# Nanobody variants against an antibiotic biosynthesis monooxygenase family protein

The target is an antibiotic biosynthesis monooxygenase family protein.

Target sequence: MTQSESHVFRVDKFAVPDEARDEFLRQLLSKEDTIRAQPGFVQTFVLEQSSGPGEFNFVTIVEWENQDDFENARETIGALHERRNFDPQELFSRLGIEADIATYTQIDE

Starting nanobody sequence: EVQLLESGGGEVQPGGSLRLSCAASGFTFSDFNISWYRQAPGKQREWVSTITKNGKTTYAESVKGRFTISRDNAKNTLYLQMSSLRAEDTAVYYCARMADLWGGDEGPYRTVWGQGTLVTVKP

Modelled complex:
């Protein structure tokens, strides 16, 4: 029995300080074209908190056709960062951006 | 269970020195960048320093030249050597492993914080 038929949702939740908002968005959106070009990409949402006491003021969601395609995309983007000597974890540390990252599957019915 | 536990805080005179430690467990310490942060009473938490998995270091301007970050991967321990301490360095110091959002490392991660260690620089 294979589970390859389930779509995978990568959900990133961010707590972004006010002074980091513009740099965060610039960096986030600069990756959109690369993500959209990956095999298995379905759709993406970039969401900003509009109300409520939640700690995460930005959420991004990227839907993939299956786990393998998600993992391949992550490896491809990671290799690009390495080739360009770009360390996103260092950048987010300096900007004070916290994240909660996980993958989800949709519950049917 | 991923854990970070700071130690080494205390009271010190202006111009003095302290060495903070952060013991890491529950993950492959050598694979990740690790940072120090601090939070003074009534202020937002601010970044202090980062050491990358490859050993490169960066510092906030307010501590550059006075603080030295280092790591011992064999002991799963992060250090912050603080010297020439000033009253404005009084804060709770935290170590953190920030999430990696852009695919350098595999797997989703949550930002993990230690519980903090208090540094007080007396007037």
């Amino acid at each position: 029995m294979t589970q390859s038929e389930s779509h995978v949702f990568r959900v990133d939740k961010f707590a972004v300080p006010d002074e980091a908002r513009d740099e965060f968005l610039r960096q986030l959106l600069s990756k959109e074209d690369t993500i959209r070009a990956q095999p298995g990409f379905v759709q993406t949402f970039v969401l900003e908190q509009s109300s409520g006491p939640g700690e995460f003021n930005f959420v991004t969601i990227v839907e993939w056709e299956n786990q393998d395609d998600f993992e391949n995309a992550r490896e491809t983007i990671g290799a690009l960062h390495e080739r360009r000597n770009f360390d996103p974890q260092e950048l987010f540390s300096r900007l004070g951006i916290e994240a909660d990252i996980a993958t989800y599957t949709q519950i049917d019915e | 269970e991923v854990q970070l536990l700071e130690s080494g805080g205390g009271e010190v005179q202006p111009g003095g020195s302290l060495r903070l430690s952060c013991a890491a467990s529950g993950f492959t310490f050598s694979d990740f960048n690790i940072s120090w942060y601090r939070q003074a009473p009534g202020k937002q938490r601010e970044w202090v320093s980062t050491i990358t998995k490859n050993g490169k270091t960066t510092y906030a301007e307010s501590v550059k030249g006075r603080f030295t970050i280092s790591r011992d991967n064999a002991k799963n321990t992060l250090y912050l050597q603080m010297s020439s301490l000033r009253a404005e360095d009084t804060a709770v110091y935290y170590c953190a492993r920030m999430a990696d959002l852009w695919g350098g490392d595999e797997g989703p991660y949550r930002t993990v914080w230690g519980q903090g260690t208090l540094v007080t620089v007396k007037p």

Every structure and binding outcome described here is computed rather than measured.

## 1. L101A

What happens when L101A shortens a CDR3 side chain?

Predicted affinity increases, and the mutation is kept. Like leucine, alanine contacts target F14, F92 and I101, and its backbone hydrogen-bonds to target R10. Neighboring binder W102 trades contact with target H81 for F14, F24 and L28, so the smaller residue may let the tryptophan settle among these hydrophobic side chains.

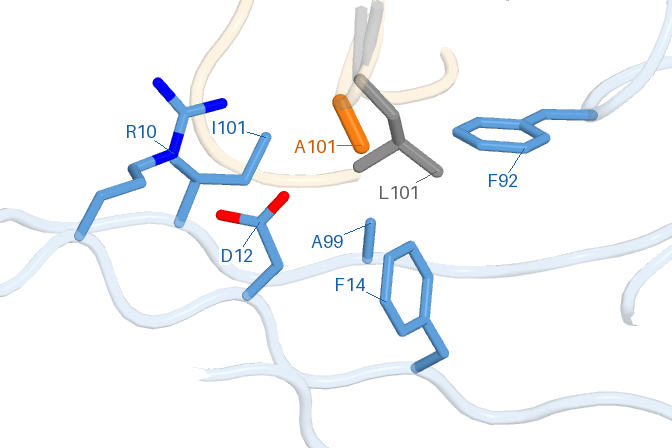
L101A beside target R10, F14, F92 and I101, with the old side chain gray, the new one orange and target residues blue. In every panel, a dashed line is a polar contact in that particular model; the text counts only contacts that most of the models share.

## 2. T111Y

How does an aromatic ring fare in CDR3 with T111Y?

The variant is a far poorer predicted binder. Threonine lies against target E98 and hydrogen-bonds to the backbone of target A99. With tyrosine, the nanobody cannot be placed reliably, perhaps because the ring is too large to sit beside this strand.

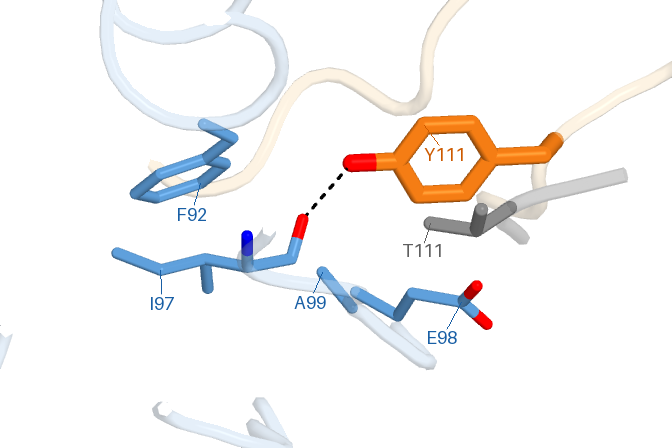
T111Y with target F92, I97, E98 and A99.

## 3. Y109I

What follows when Y109I puts a branched side chain in CDR3?

Predicted affinity is about the same, so tyrosine stays. Isoleucine still contacts target I101, but the nanobody shifts and the backbone hydrogen bond moves from target I101 to A99. Elsewhere, hydrogen bonds to target Q89 appear while those to S93 vanish, changes that may offset each other.

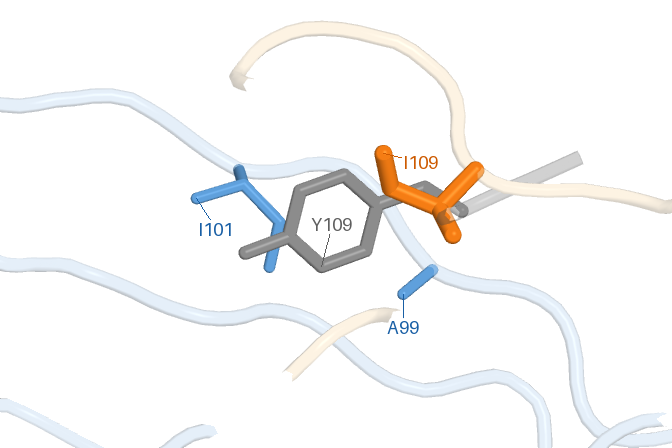
Y109I near target A99 and I101, with the old binder superimposed on the new pose.

## 4. T111S

What does removing a methyl group through T111S do?

The predicted effect is positive, and this becomes the best design so far. Serine only grazes target E98 and A99, without threonine's hydrogen bonds to the latter, so the contacts do not explain the gain. Together with the tyrosine result, it suggests a preference for a small residue.

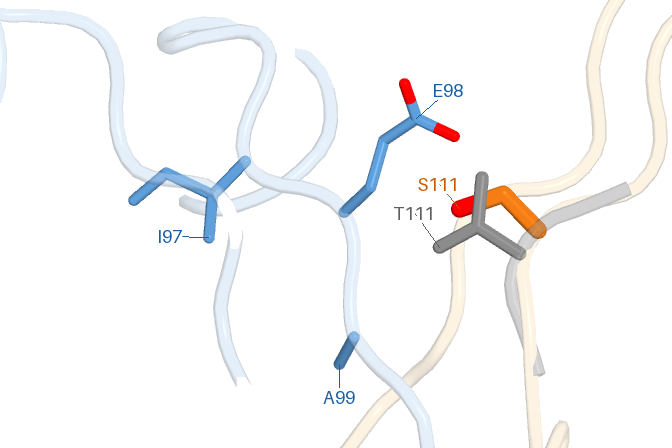
T111S with target I97, E98 and A99.

## 5. D105E

Does lengthening a CDR3 acid with D105E matter?

The variant is a better predicted binder and is carried forward. Both aspartate and glutamate make only marginal contact with target R74. A longer acid might approach that positive charge more easily, but no new contact confirms this.

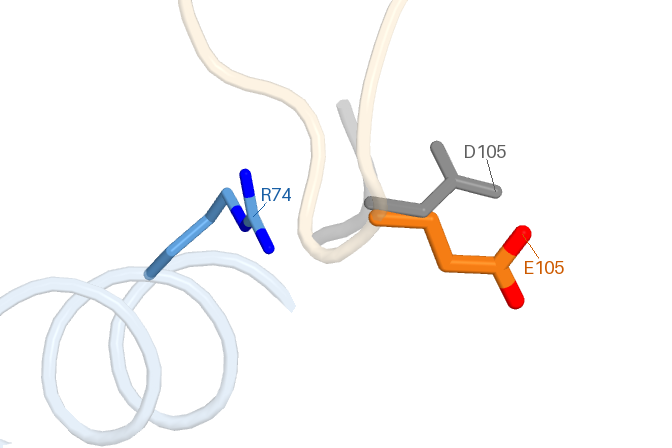
D105E with target R74.

## 6. Y109A

What comes of trimming a CDR3 tyrosine with Y109A?

Predicted affinity decreases sharply. Tyrosine rests against target I101 while their backbones hydrogen-bond, whereas alanine yields no dependable model of the complex. Since isoleucine is tolerated, hydrophobic bulk probably matters more here than the ring itself.

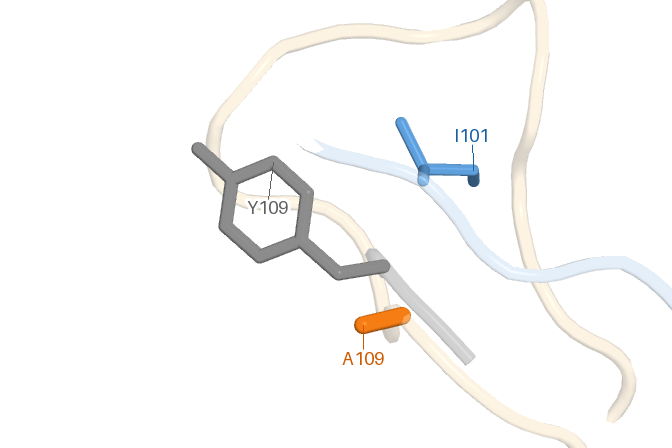
Y109A with target I101.

## 7. N33S/K56N

How does the pair N33S/K56N, in CDR1 and CDR2, perform?

Predicted affinity increases, and both mutations are kept. Serine preserves asparagine's hydrogen bond to target D87 and the backbone bond to target Q89. Binder N56 brushes target N85, where lysine has no lasting partner. Binder F32, T50 and T52 also gain contacts with target Q89, E90 and D87, respectively. Neither mutation is tested alone, so neither can take the credit.

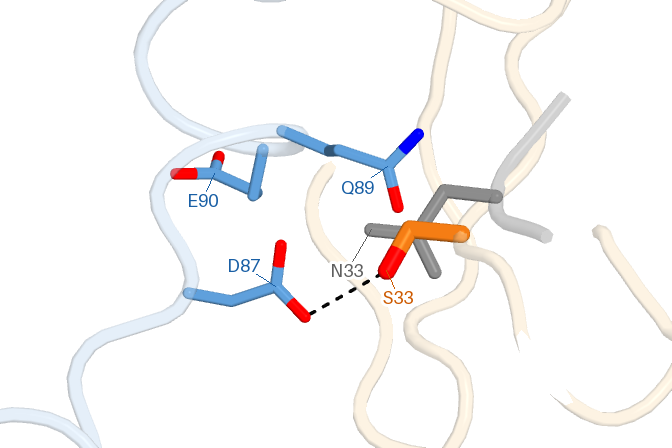
N33S with target D87, Q89 and E90.

## 8. A99E

What if A99E brings a negative charge into CDR3?

The predicted effect is strongly negative. The binder's alanine sits against the target's own A99, and with glutamate the binding arrangement becomes uncertain. A long, charged side chain probably fits badly at this close, nonpolar contact.

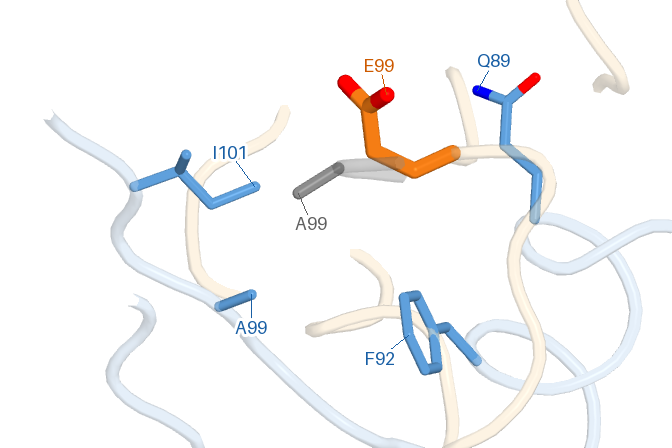
A99E overlaid on the earlier design's pose, with target Q89, F92, A99 and I101.

## 9. M98K

And what if M98K places a positive charge next door?

Predicted affinity is essentially unchanged, and methionine remains. Lysine retains the contacts with target F92 and S93, forms a salt bridge with target E98 and hydrogen-bonds to the backbone of target I97. However, binder W113 loses its hydrogen bond to that same glutamate, which may cancel the benefit.

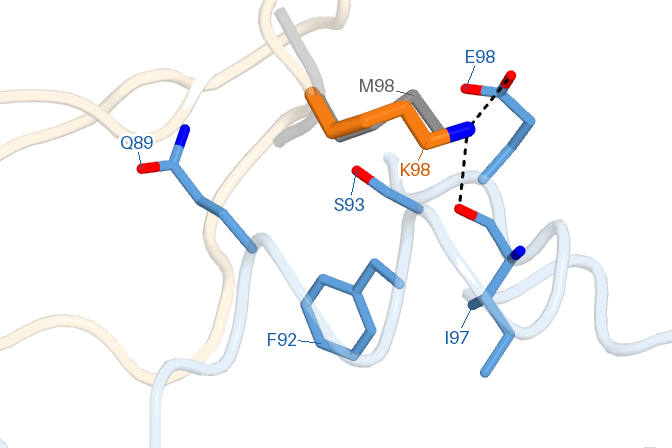
M98K with target Q89, F92, S93, I97 and E98.

## 10. A101G

What is the effect of removing a CDR3 side chain altogether with A101G?

The variant is a poorer predicted binder than the best design so far. Glycine keeps the backbone hydrogen bond to target R10 but loses alanine's contacts with target F14, F92 and I101. A methyl group seems to be enough to reach this hydrophobic patch without leucine's bulk.

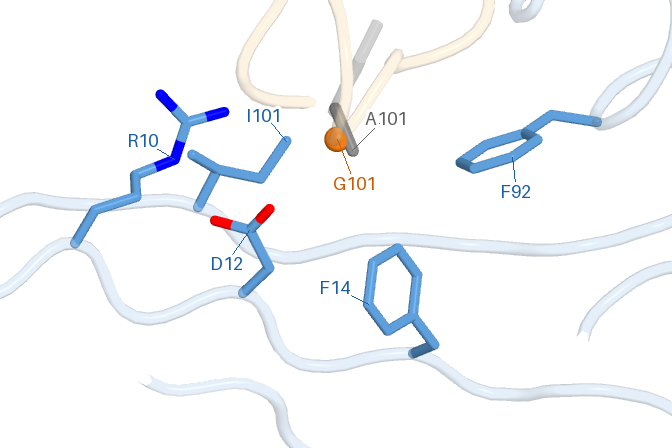
A101G with target R10, F14, F92 and I101.

## 11. S35F

How does the design respond to S35F in CDR1?

Predicted affinity decreases greatly. Phenylalanine touches target Q89 and S93 but cannot make serine's hydrogen bond to the latter. Binder F32, T52 and T58 also lose interactions, suggesting that the ring pushes nearby surfaces apart.

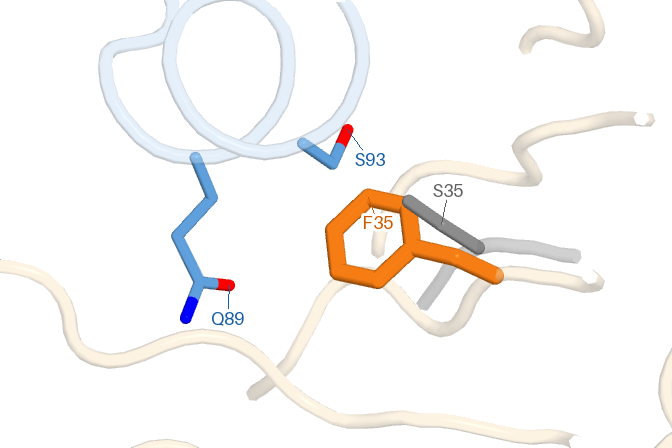
S35F with target Q89 and S93.

## 12. S35N

What about a polar amide at that position, S35N?

This too is a far poorer predicted binder. The hydrogen bond to target S93 survives, yet binder F32 and T58 lose contacts, and binder R110 loses its salt bridge to target D100. Both replacements are larger than serine, so size may be the constraint.

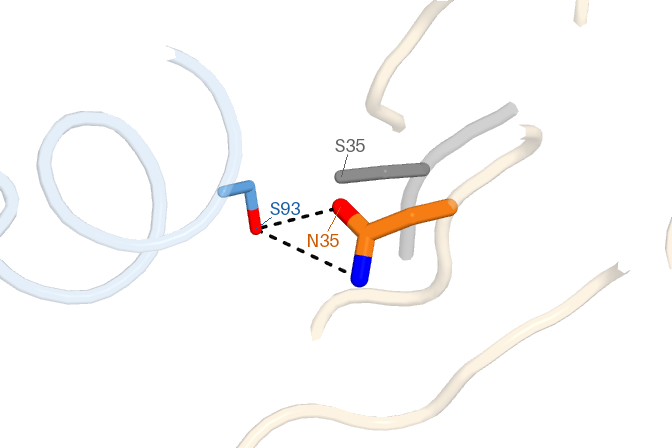
S35N with target S93.

## 13. D100E

What does one more methylene in CDR3 bring with D100E?

The predicted effect is negative. Glutamate keeps aspartate's contact with target Q89 and adds P88. However, binder A99 parts from target A99, binder Y109 loses its backbone bond to target I101, and the salt bridge from binder R110 to target D100 breaks. The longer side chain may draw CDR3 away from that strand.

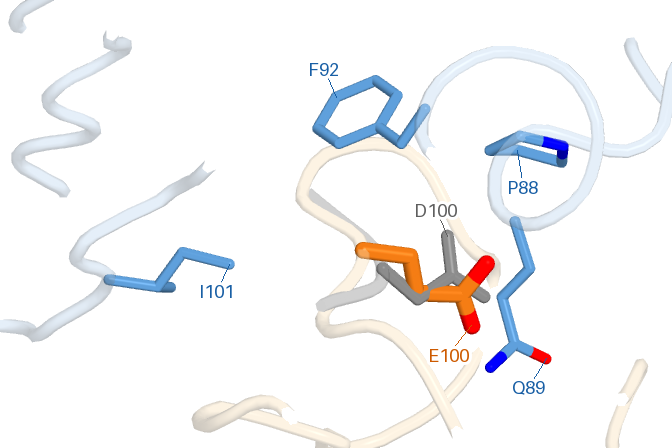
D100E with target P88, Q89, F92 and I101.

## 14. A99M

How does a flexible, nonpolar side chain fare with A99M?

Predicted affinity decreases steeply. Alanine fits against target A99, but methionine leaves the nanobody without a reliable placement. Since charged and nonpolar replacements both fare badly, limited room is the likelier cause.

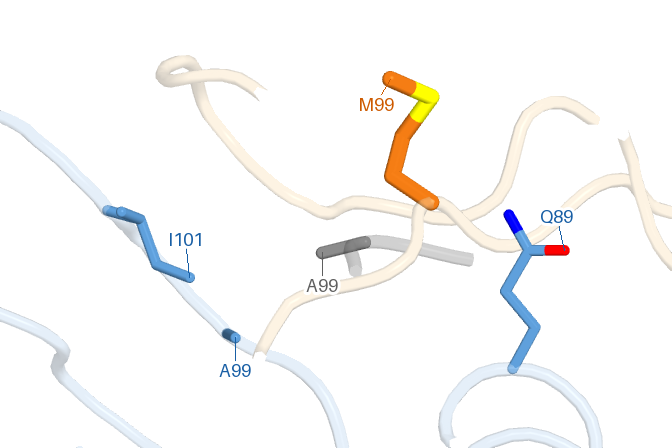
A99M with target Q89, A99 and I101.

## 15. F32Y

Does adding a hydroxyl to CDR1 through F32Y make a difference?

The predicted effect is about neutral, and phenylalanine is retained. Either ring leans on target Q89, and the hydroxyl finds no hydrogen-bond partner on the target. Binder A99 loses its contact with target A99 at no evident cost.

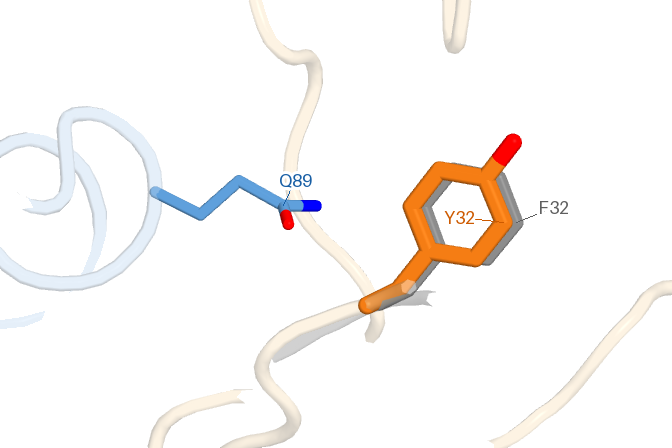
F32Y with target Q89.

## 16. T50D

What happens when T50D introduces an acid into CDR2?

The variant is a much poorer predicted binder. Threonine lies against target E90, and with aspartate no trustworthy complex emerges. Repulsion between the two carboxylates is a plausible reason.

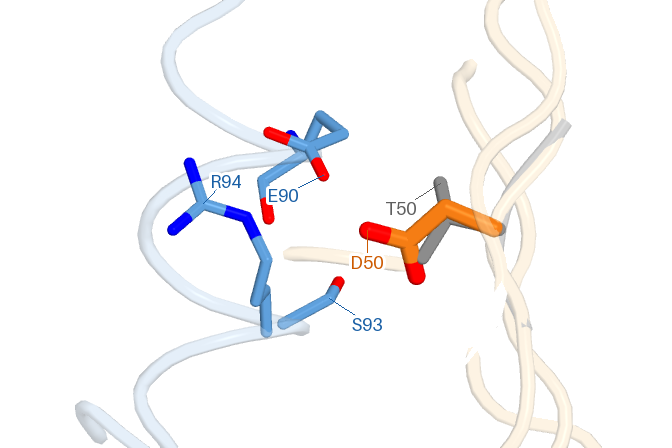
T50D overlaid on the earlier design's pose, with target E90, S93 and R94.

## 17. N54Q/E106L

What results from changing CDR2 and CDR3 together with N54Q/E106L?

Predicted affinity decreases, and neither mutation is kept. Binder position 54 swaps a faint contact with target E82 for one with D87. Leucine sits more closely against target R74 than glutamate does, but gives up a complementary charge. That loss may matter, though the two mutations' effects cannot be separated.

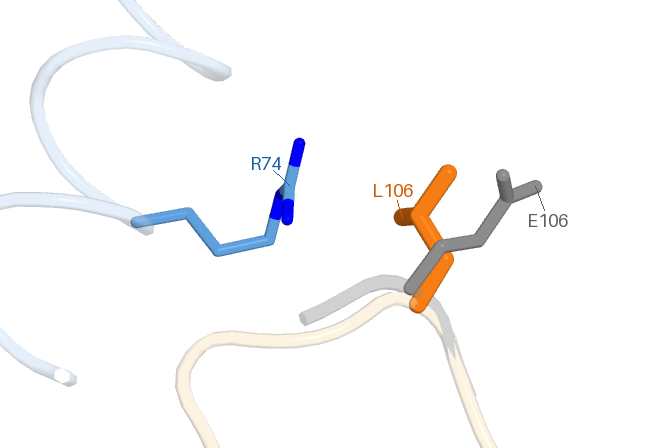
E106L with target R74.

## The resulting design and the target's preferences

The best design overall carries N33S/K56N/L101A/D105E/T111S and is a far better predicted binder than the start, with a confidently modelled interface.

Final sequence: EVQLLESGGGEVQPGGSLRLSCAASGFTFSDFSISWYRQAPGKQREWVSTITKNGNTTYAESVKGRFTISRDNAKNTLYLQMSSLRAEDTAVYYCARMADAWGGEEGPYRSVWGQGTLVTVKP

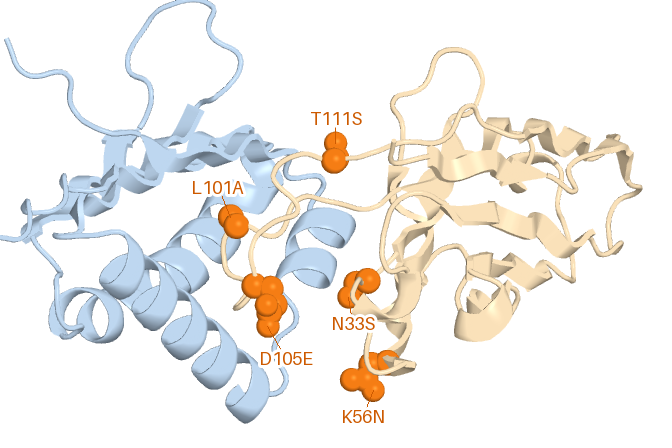
The whole final complex, with the target pale blue, the binder pale orange and side chains that differ from the start as orange spheres.

The predictions favor a CDR3 that sets W102 among target F14, F24, L28, F86 and F92, with alanine beside it at binder position 101. Along the target strand from E98 to I101, they favor small binder residues at 99 and 111 and a bulky hydrophobic one at 109, while binder R110 pairs with target D100. Aspartate is preferred to glutamate at binder position 100, and the reverse holds at 105.

Along target D87 to S93, the modelled interface relies on small polar residues, binder S33, S35, T50, T52 and T58, supported by framework Y37 and W47. The predictions argue against enlarging binder positions 35, 99 or 111, reducing 109 to alanine or 101 to glycine, and placing an acid opposite target E90.